Biochemist: A phenylalanine juts from a helix at this site. What protein is it in, and what faces it?

Structural biologist: The target is a sulfurtransferase from Pseudomonadota, and a helical minibinder surrounds that ring with nonpolar side chains. Every structure and binding effect here is a computational prediction, with nothing measured.

Biochemist: The target sequence is: MTGHFAGDVSPQQAWQRLSDTPDAVLLDVRTKAEWVFVGGPDLGGLGRTVVQIEWQTFPGLARNPAFVEDVRARGVATSRPVYVICRSGVRSRAAAEALAEVGYTTHNVADGFEGQLDAAGHRGVGGWRAAGLPWKQT

The starting binder is: DFLERVALKVKKGEPLSKEETKLFIAFLQYILATMKEDGYSENNKRYKRTKRKLEYYERELKKFQ

Structure prediction before any mutation:
């Protein structure tokens, strides 16, 4: 296996890398319910689409046992750099590490779609939406 | 599909059926559980808003008795 987890990137860095690298993939590992109720990143301005494969199933919190198989079935070859995003960066880090173990080069989008809490418990200070990057609710 | 219909009704503020209410409750419970995994405290404003919304729909569900 020649894959590796390349670490965190900011949402802005992920956008730039996706813009510069036509075969790069943004992989959203949130649940379908989150895609539908919350929305997600929009790569339409780059002429691309987001690959959406659940890391955890809904309802419940069970890990998707077919996660890697589902990624492969969507045509995501191991030669394609993968940028993994979830709500706040926690699920996506686990997913990025799992894909790295099976041959992918992966990055975690730090702070995810909606950001993480700061130390004072205020709403997230980062994330895809706070960075002003394109997003939609379909 | 069923998820998309429920999301649209919630966005528009339309009343939900019993089964639609159950789905949205399950979604809100899932969101609260994952917020705890993500490190949100119960004092966080987003957590509290989600909790209040869950309580509202739990009361609505009881009306279908």
């Amino acid at each position: 296996m020649t894959g590796h987890f390349a670490g965190d990137v900011s949402p802005q860095q992920a956008w730039q890398r996706l813009s510069d690298t036509p075969d790069a993939v943004l992989l959203d590992v949130r649940t379908k319910a989150e895609w539908v109720f919350v929305g997600g990143p929009d790569l339409g301005g780059l002429g691309r689409t987001v690959v959406q494969i659940e890391w955890q199933t809904f309802p419940g919190l069970a890990r998707n046992p077919a996660f890697v198989e589902d990624v492969r079935a969507r045509g995501v070859a191991t030669s394609r750099p993968v940028y993994v995003i979830c709500r706040s960066g926690v699920r996506s880090r686990a997913a990025a590490e799992a894909l790295a173990e099976v041959g992918y080069t992966t990055h975690n989008v730090a702070d995810g779609f909606e950001g993480q809490l700061d130390a004072a418990g205020h709403r997230g200070v980062g994330g895809w939406r706070a960075a002003g990057l394109p997003w939609k609710q379909t | 599909d069923f998820l998309e219909r429920v999301a649209l009704k919630v966005k528009k503020g339309e009343p939900l059926s019993k089964e639609e209410t159950k789905l949205f409750i399950a979604f809100l419970q899932y969101i609260l559980a994952t917020m705890k995994e993500d490190g949100y405290s119960e004092n966080n404003k987003r957590y509290k808003r989600t909790k209040r919304k869950l309580e509202y729909y739990e009361r609505e569900l009881k009306k279908f008795q």

What happens in the first trial, with binder swaps p.Ala7Leu, p.Ile31Met and p.Met35Glu?

Structural biologist: It scores below the start, which remains the working design. Ala7 sits against the target's Val36 and Phe37, where leucine may be too bulky, but the variant has no reliable pose to check.

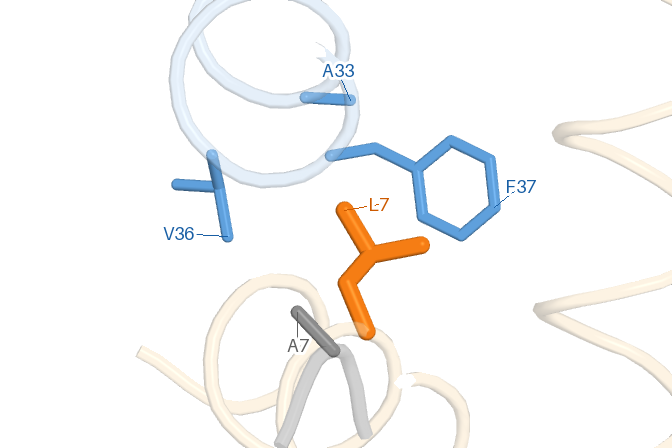
The p.Ala7Leu swap beside target Ala33, Val36 and Phe37, with the old side chain gray, the new one orange and target residues blue. These views use one predicted model apiece and draw its polar contacts as dashes; the text goes by what most predictions agree on, which may be fewer bonds.

Biochemist: How about p.Ala26Trp with p.Glu37Ser?

Structural biologist: The modelled interface deteriorates. The original residues only graze the target, Ala26 at Phe58 and Glu37 at Gln56 and Leu61. Tryptophan might crowd its spot, though the variant's placement is uncertain.

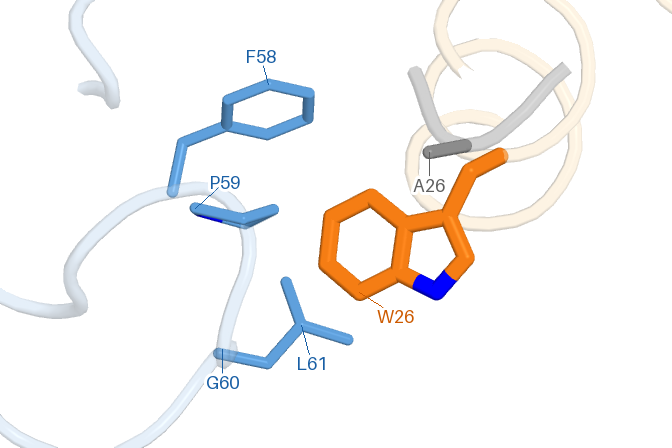
The p.Ala26Trp swap near target Phe58 and Leu61.

Biochemist: And p.Val6His with p.Asp38Asn?

Structural biologist: That scores far below the working design, and no dependable pose emerges. Val6 rests on the target's Phe37, while Asp38 forms a salt bridge with its Arg87. Neutral asparagine cannot supply that charge, but either swap could be responsible.

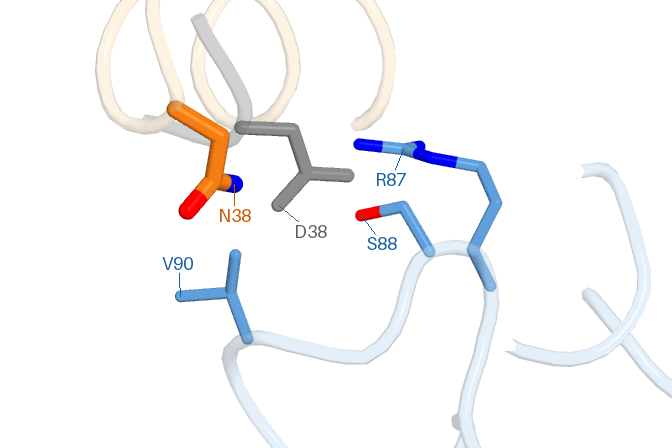
The p.Asp38Asn swap, laid onto the earlier design's pose, with target Arg87, Ser88 and Val90.

Biochemist: What do p.Leu3Tyr, p.Phe27Trp and p.Tyr30Leu do together?

Structural biologist: The modelled interaction holds about level. On the target, Tyr3 trades Phe37 for Val36 and Phe58, and Trp27 additionally reaches Val38. Leu30, however, loses tyrosine's hydrogen bond to target Arg91 and much of its packing. Gains and losses may cancel.

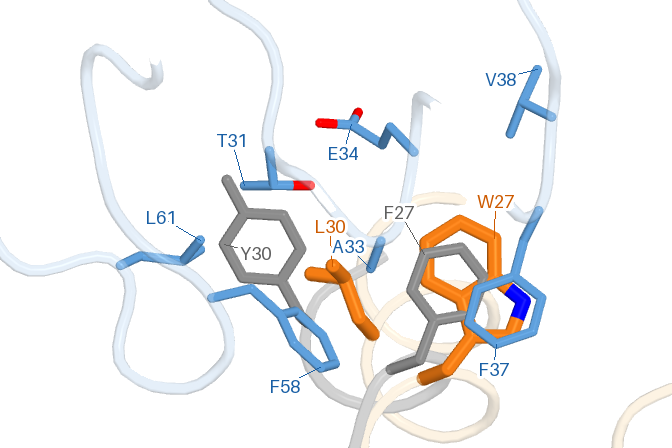
The p.Phe27Trp and p.Tyr30Leu swaps among target Phe37, Val38 and Phe58.

Biochemist: Take p.Asp1Glu and p.Ser41Gly, both in loops.

Structural biologist: Predicted binding is essentially unchanged. Glu1 drops the salt bridge Asp1 makes with target Lys32, and position 41 makes no lasting contact either way. Binder Arg46 meanwhile pairs with target Glu114, perhaps compensating.

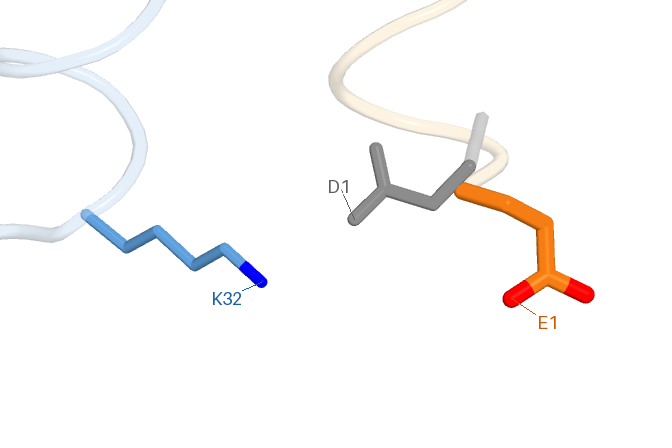
The p.Asp1Glu swap near target Lys32.

Biochemist: What about p.Glu4Asp and p.Leu23Ile?

Structural biologist: They score about even with the working design. The shorter Asp4 draws back from target Val36, while Ile23 keeps leucine's nonpolar contact with target Phe58.

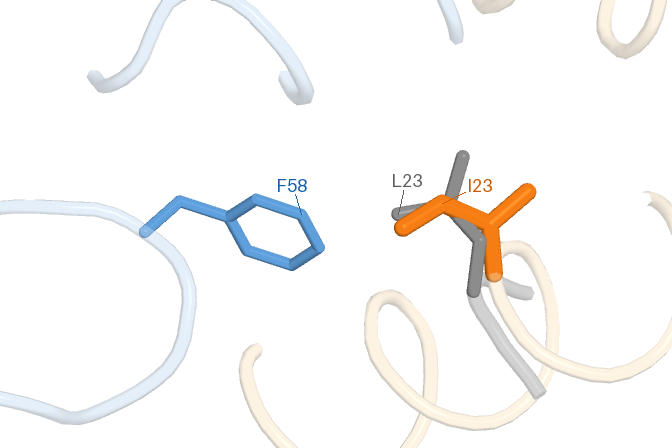
The p.Leu23Ile swap beside target Phe58.

Biochemist: Suppose we have p.Val6Met, p.Phe24Tyr and p.Glu37Lys.

Structural biologist: The set is predicted to diminish binding. Val6 and Phe24 both lean on the target's Phe37, so a longer chain or added hydroxyl might spoil that fit. With the pose unresolved, the charge reversal is equally suspect.

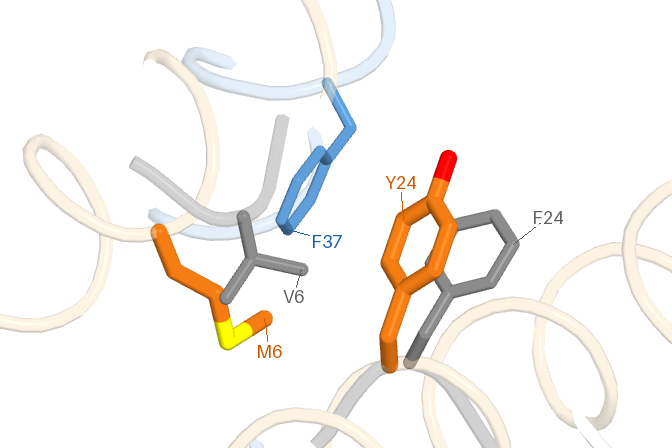
The p.Val6Met and p.Phe24Tyr swaps around target Phe37.

Biochemist: And the histidine pair, p.Tyr30His and p.Thr34His?

Structural biologist: The modelled interface neither improves nor deteriorates appreciably. His34 gives up threonine's hydrogen bonds to target Arg87 but takes over Tyr30's bond to target Arg91. His30 bonds to the backbone of target Gly60 instead.

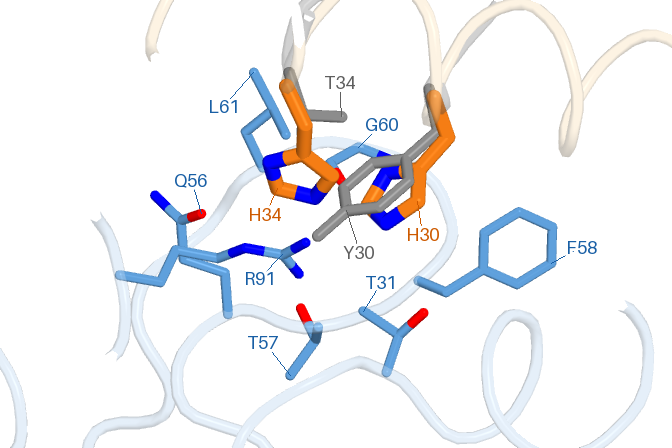
The p.Tyr30His and p.Thr34His swaps near target Gly60, Leu61 and Arg91.

Biochemist: What does p.Tyr30His do alone?

Structural biologist: It scores level too. The smaller ring still lies against the target's Phe58 and Leu61 and hydrogen-bonds to its Thr31 in place of Arg91, apparently a fair exchange.

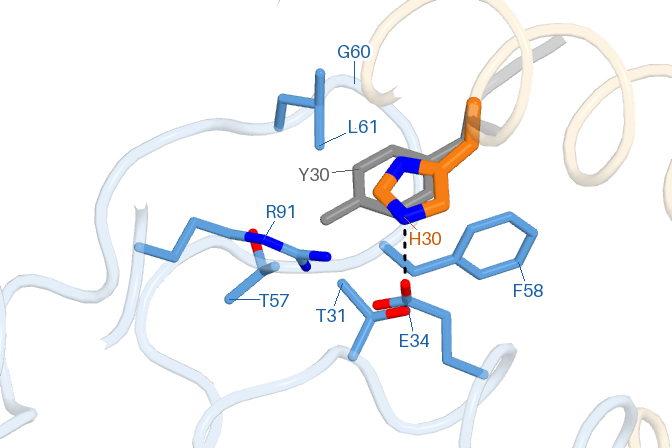
The p.Tyr30His swap among target Thr31, Phe58, Leu61 and Arg91.

Biochemist: How does p.Lys11Arg fare, in the first helix?

Structural biologist: It is predicted to boost binding, and it enters the working design. Lys11 has no persistent partner, whereas arginine lies along target Gln137 and hydrogen-bonds to the backbone of target Thr138. Its reach and broad guanidinium group probably suit that end of the target chain.

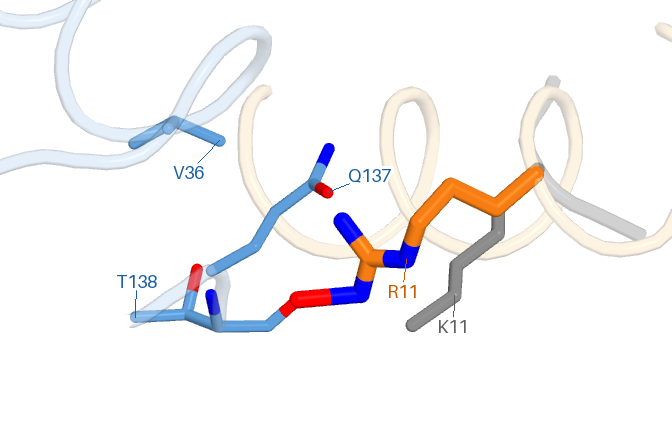
The p.Lys11Arg swap beside target Gln137 and Thr138.

Biochemist: From there, p.Phe24Asn and p.Ala33Gly?

Structural biologist: The modelled interaction gets weaker, leaving no trustworthy pose. Asparagine removes an aromatic partner of target Phe37. Binder Ala33 only brushes target Leu61, but glycine could loosen the second helix.

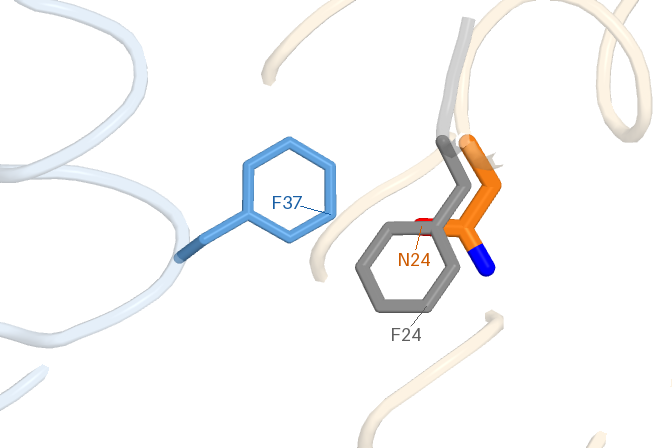
The p.Phe24Asn swap next to target Phe37.

Biochemist: What comes of p.Phe27Trp with p.Arg46Glu?

Structural biologist: Predicted binding hardly moves. Trp27 again adds target Val38 to phenylalanine's contacts. Glu46 exchanges arginine's hold on the target's Glu114 backbone and Leu117 for a salt bridge with its Arg123, while binder Thr34 loses a hydrogen bond to target Arg87.

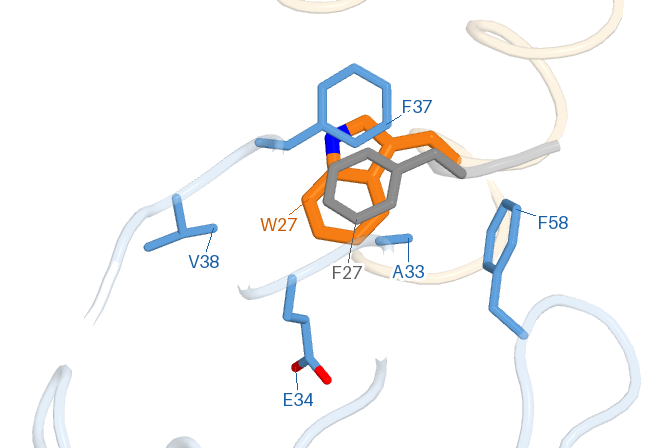
The p.Phe27Trp swap among target Phe37, Val38 and Phe58.

Biochemist: And p.Arg46Glu by itself?

Structural biologist: It scores much like the working design, so Arg46 stays. Glutamate here only skims the target around Leu117 and Arg123, which suggests that arginine's contacts contribute little.

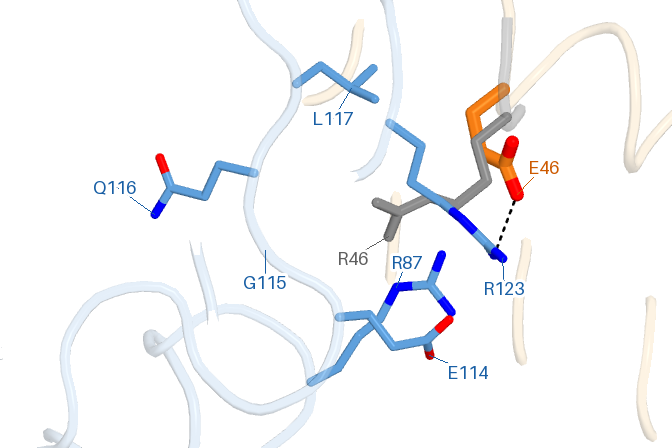
The p.Arg46Glu swap near target Glu114, Leu117 and Arg123.

Biochemist: Now consider p.Leu3Met, p.Ile31Met and p.Glu37Gln.

Structural biologist: The modelled interface improves, and all three are carried forward. Flexible Met3 keeps leucine's contacts with the target's Lys32, Ala33 and Val36 and extends to its Phe37 and Phe58. Met31 loosens contact with target Glu34, and Gln37 remains peripheral. Met3 offers the clearest explanation, though no variant separates them.

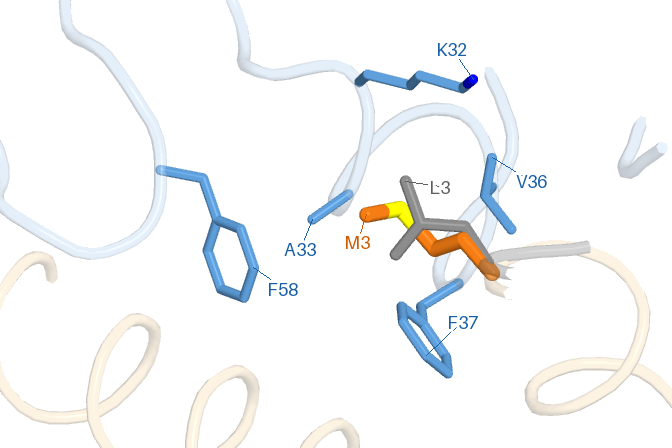
The p.Leu3Met swap among target Val36, Phe37 and Phe58.

Biochemist: What of p.Tyr30His with p.Met35Leu?

Structural biologist: The pair scores above the working design and is kept. His30 hydrogen-bonds to the target's Thr31 and Pro59 backbone instead of Arg91. Leu35 settles against target Arg87, which methionine merely grazes, and binder Gln37 gains a bond to target Gln56. Histidine alone is neutral in the earlier trial, hinting at leucine, but the background differs.

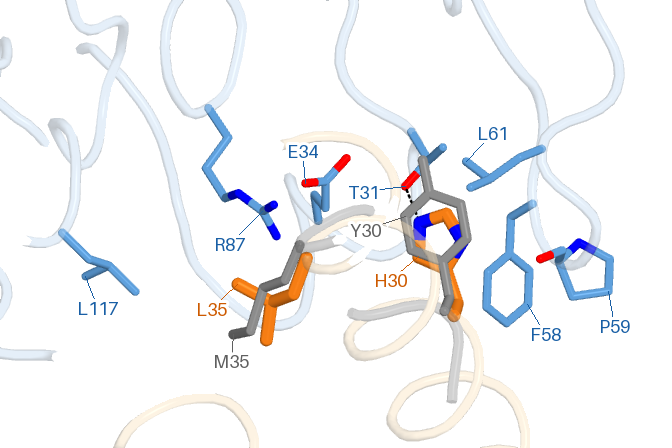
The p.Tyr30His and p.Met35Leu swaps near target Thr31, Pro59 and Arg87.

Biochemist: Then p.His30Thr and p.Thr34Val?

Structural biologist: The modelled interaction gets stronger, and both join the working design, although both positions lose their hydrogen bonds to the target. Thr30 nestles against target Phe58 and Leu61, and Val34 against target Leu61 and Arg91. Binder Ala26 also closes on Phe58. Compact side chains may let the helix sit more snugly.

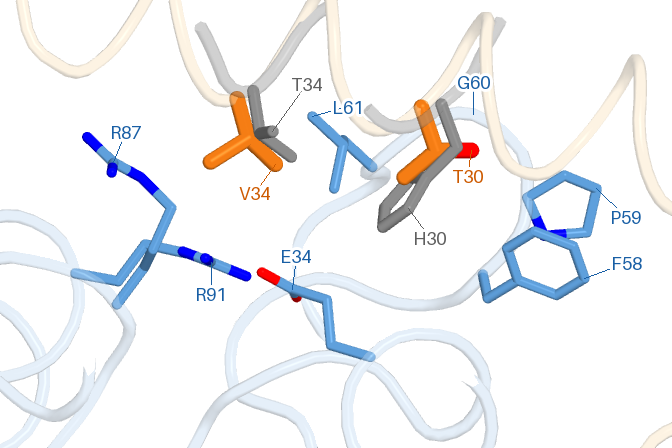
The p.His30Thr and p.Thr34Val swaps by target Phe58, Leu61 and Arg91.

Biochemist: How do p.Val6Lys, p.Met31Lys and p.Lys45Asn compare?

Structural biologist: Together they are predicted to diminish binding sharply. Lys6 nearly loses valine's contact with target Phe37, and Lys31 loses methionine's with target Glu34. Asn45 bonds to the target's Ala120 backbone but leaves its Gly121 and His122. Packing thins at all three positions, which plausibly explains the drop.

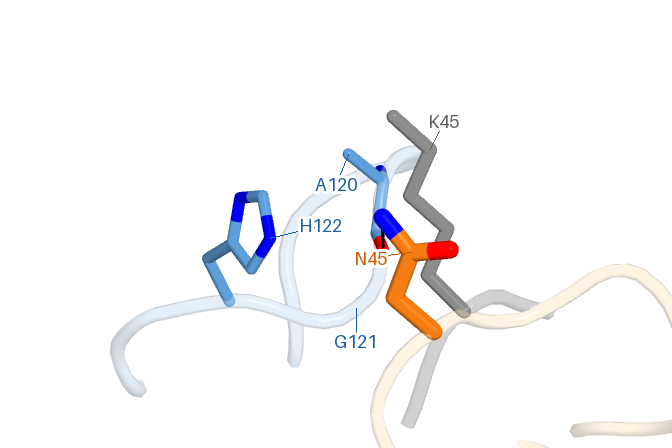
The p.Lys45Asn swap beside target Ala120, Gly121 and His122.

Biochemist: And p.Leu8Arg, p.Val34Thr and p.Gln37Lys?

Structural biologist: The modelled interface deteriorates badly. Thr34 retains little of valine's packing on target Leu61 and Arg91, and Lys37 loses the bond to target Gln56. Arg8 gains only a glancing contact with target Thr138. Earlier working designs accommodate Thr34, so it may not account for this alone.

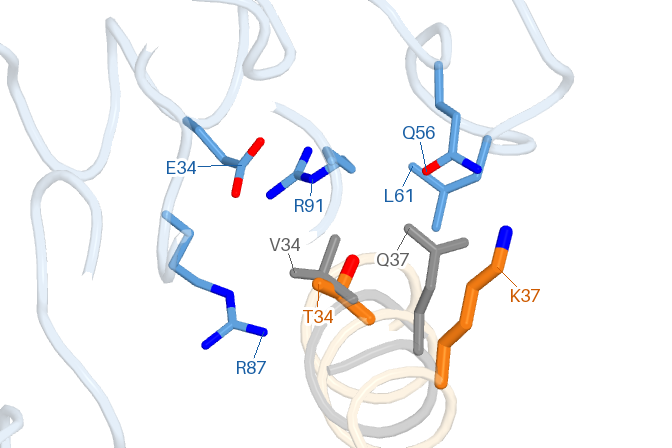
The p.Val34Thr and p.Gln37Lys swaps near target Gln56, Leu61 and Arg91.

Biochemist: Which design comes out best overall?

Structural biologist: The one carrying p.Leu3Met, p.Lys11Arg, p.Tyr30Thr, p.Ile31Met, p.Thr34Val, p.Met35Leu and p.Glu37Gln. It scores far above the start, with a confidently predicted interface.

Its sequence is: DFMERVALKVRKGEPLSKEETKLFIAFLQTMLAVLKQDGYSENNKRYKRTKRKLEYYERELKKFQ

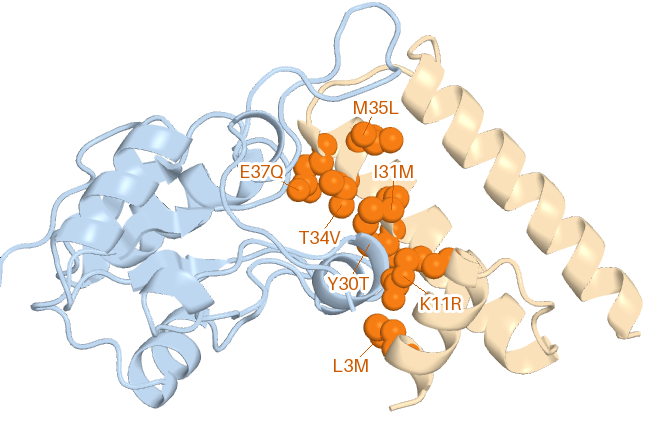
The final complex, with the target pale blue, the binder pale orange and side chains that differ from the start as orange spheres.

Biochemist: So what does this target want from a binder?

Structural biologist: The predictions favor nonpolar cover for its Phe37, from binder Met3, Val6, Ala7, Phe24 and Phe27. They also favor close packing along its Phe58 and Leu61, from binder Leu23, Ala26 and the compact pair Thr30 and Val34. Around that core, binder Arg11 bonds to the target's Thr138 backbone, neutral Gln37 to its Gln56 and acidic Asp38 to its Arg87, while binder Tyr40 and Lys45 lie along the target loop from Gln116 to His122. Only Arg11 shows its benefit as a lone swap.

The predictions argue against replacing the binder's Val6 or Phe24, enlarging Ala7 or Ala26, neutralizing Asp38, or putting lysine at binder position 31 or 37. Each of those comes bundled with other swaps, so they are cautions rather than rules.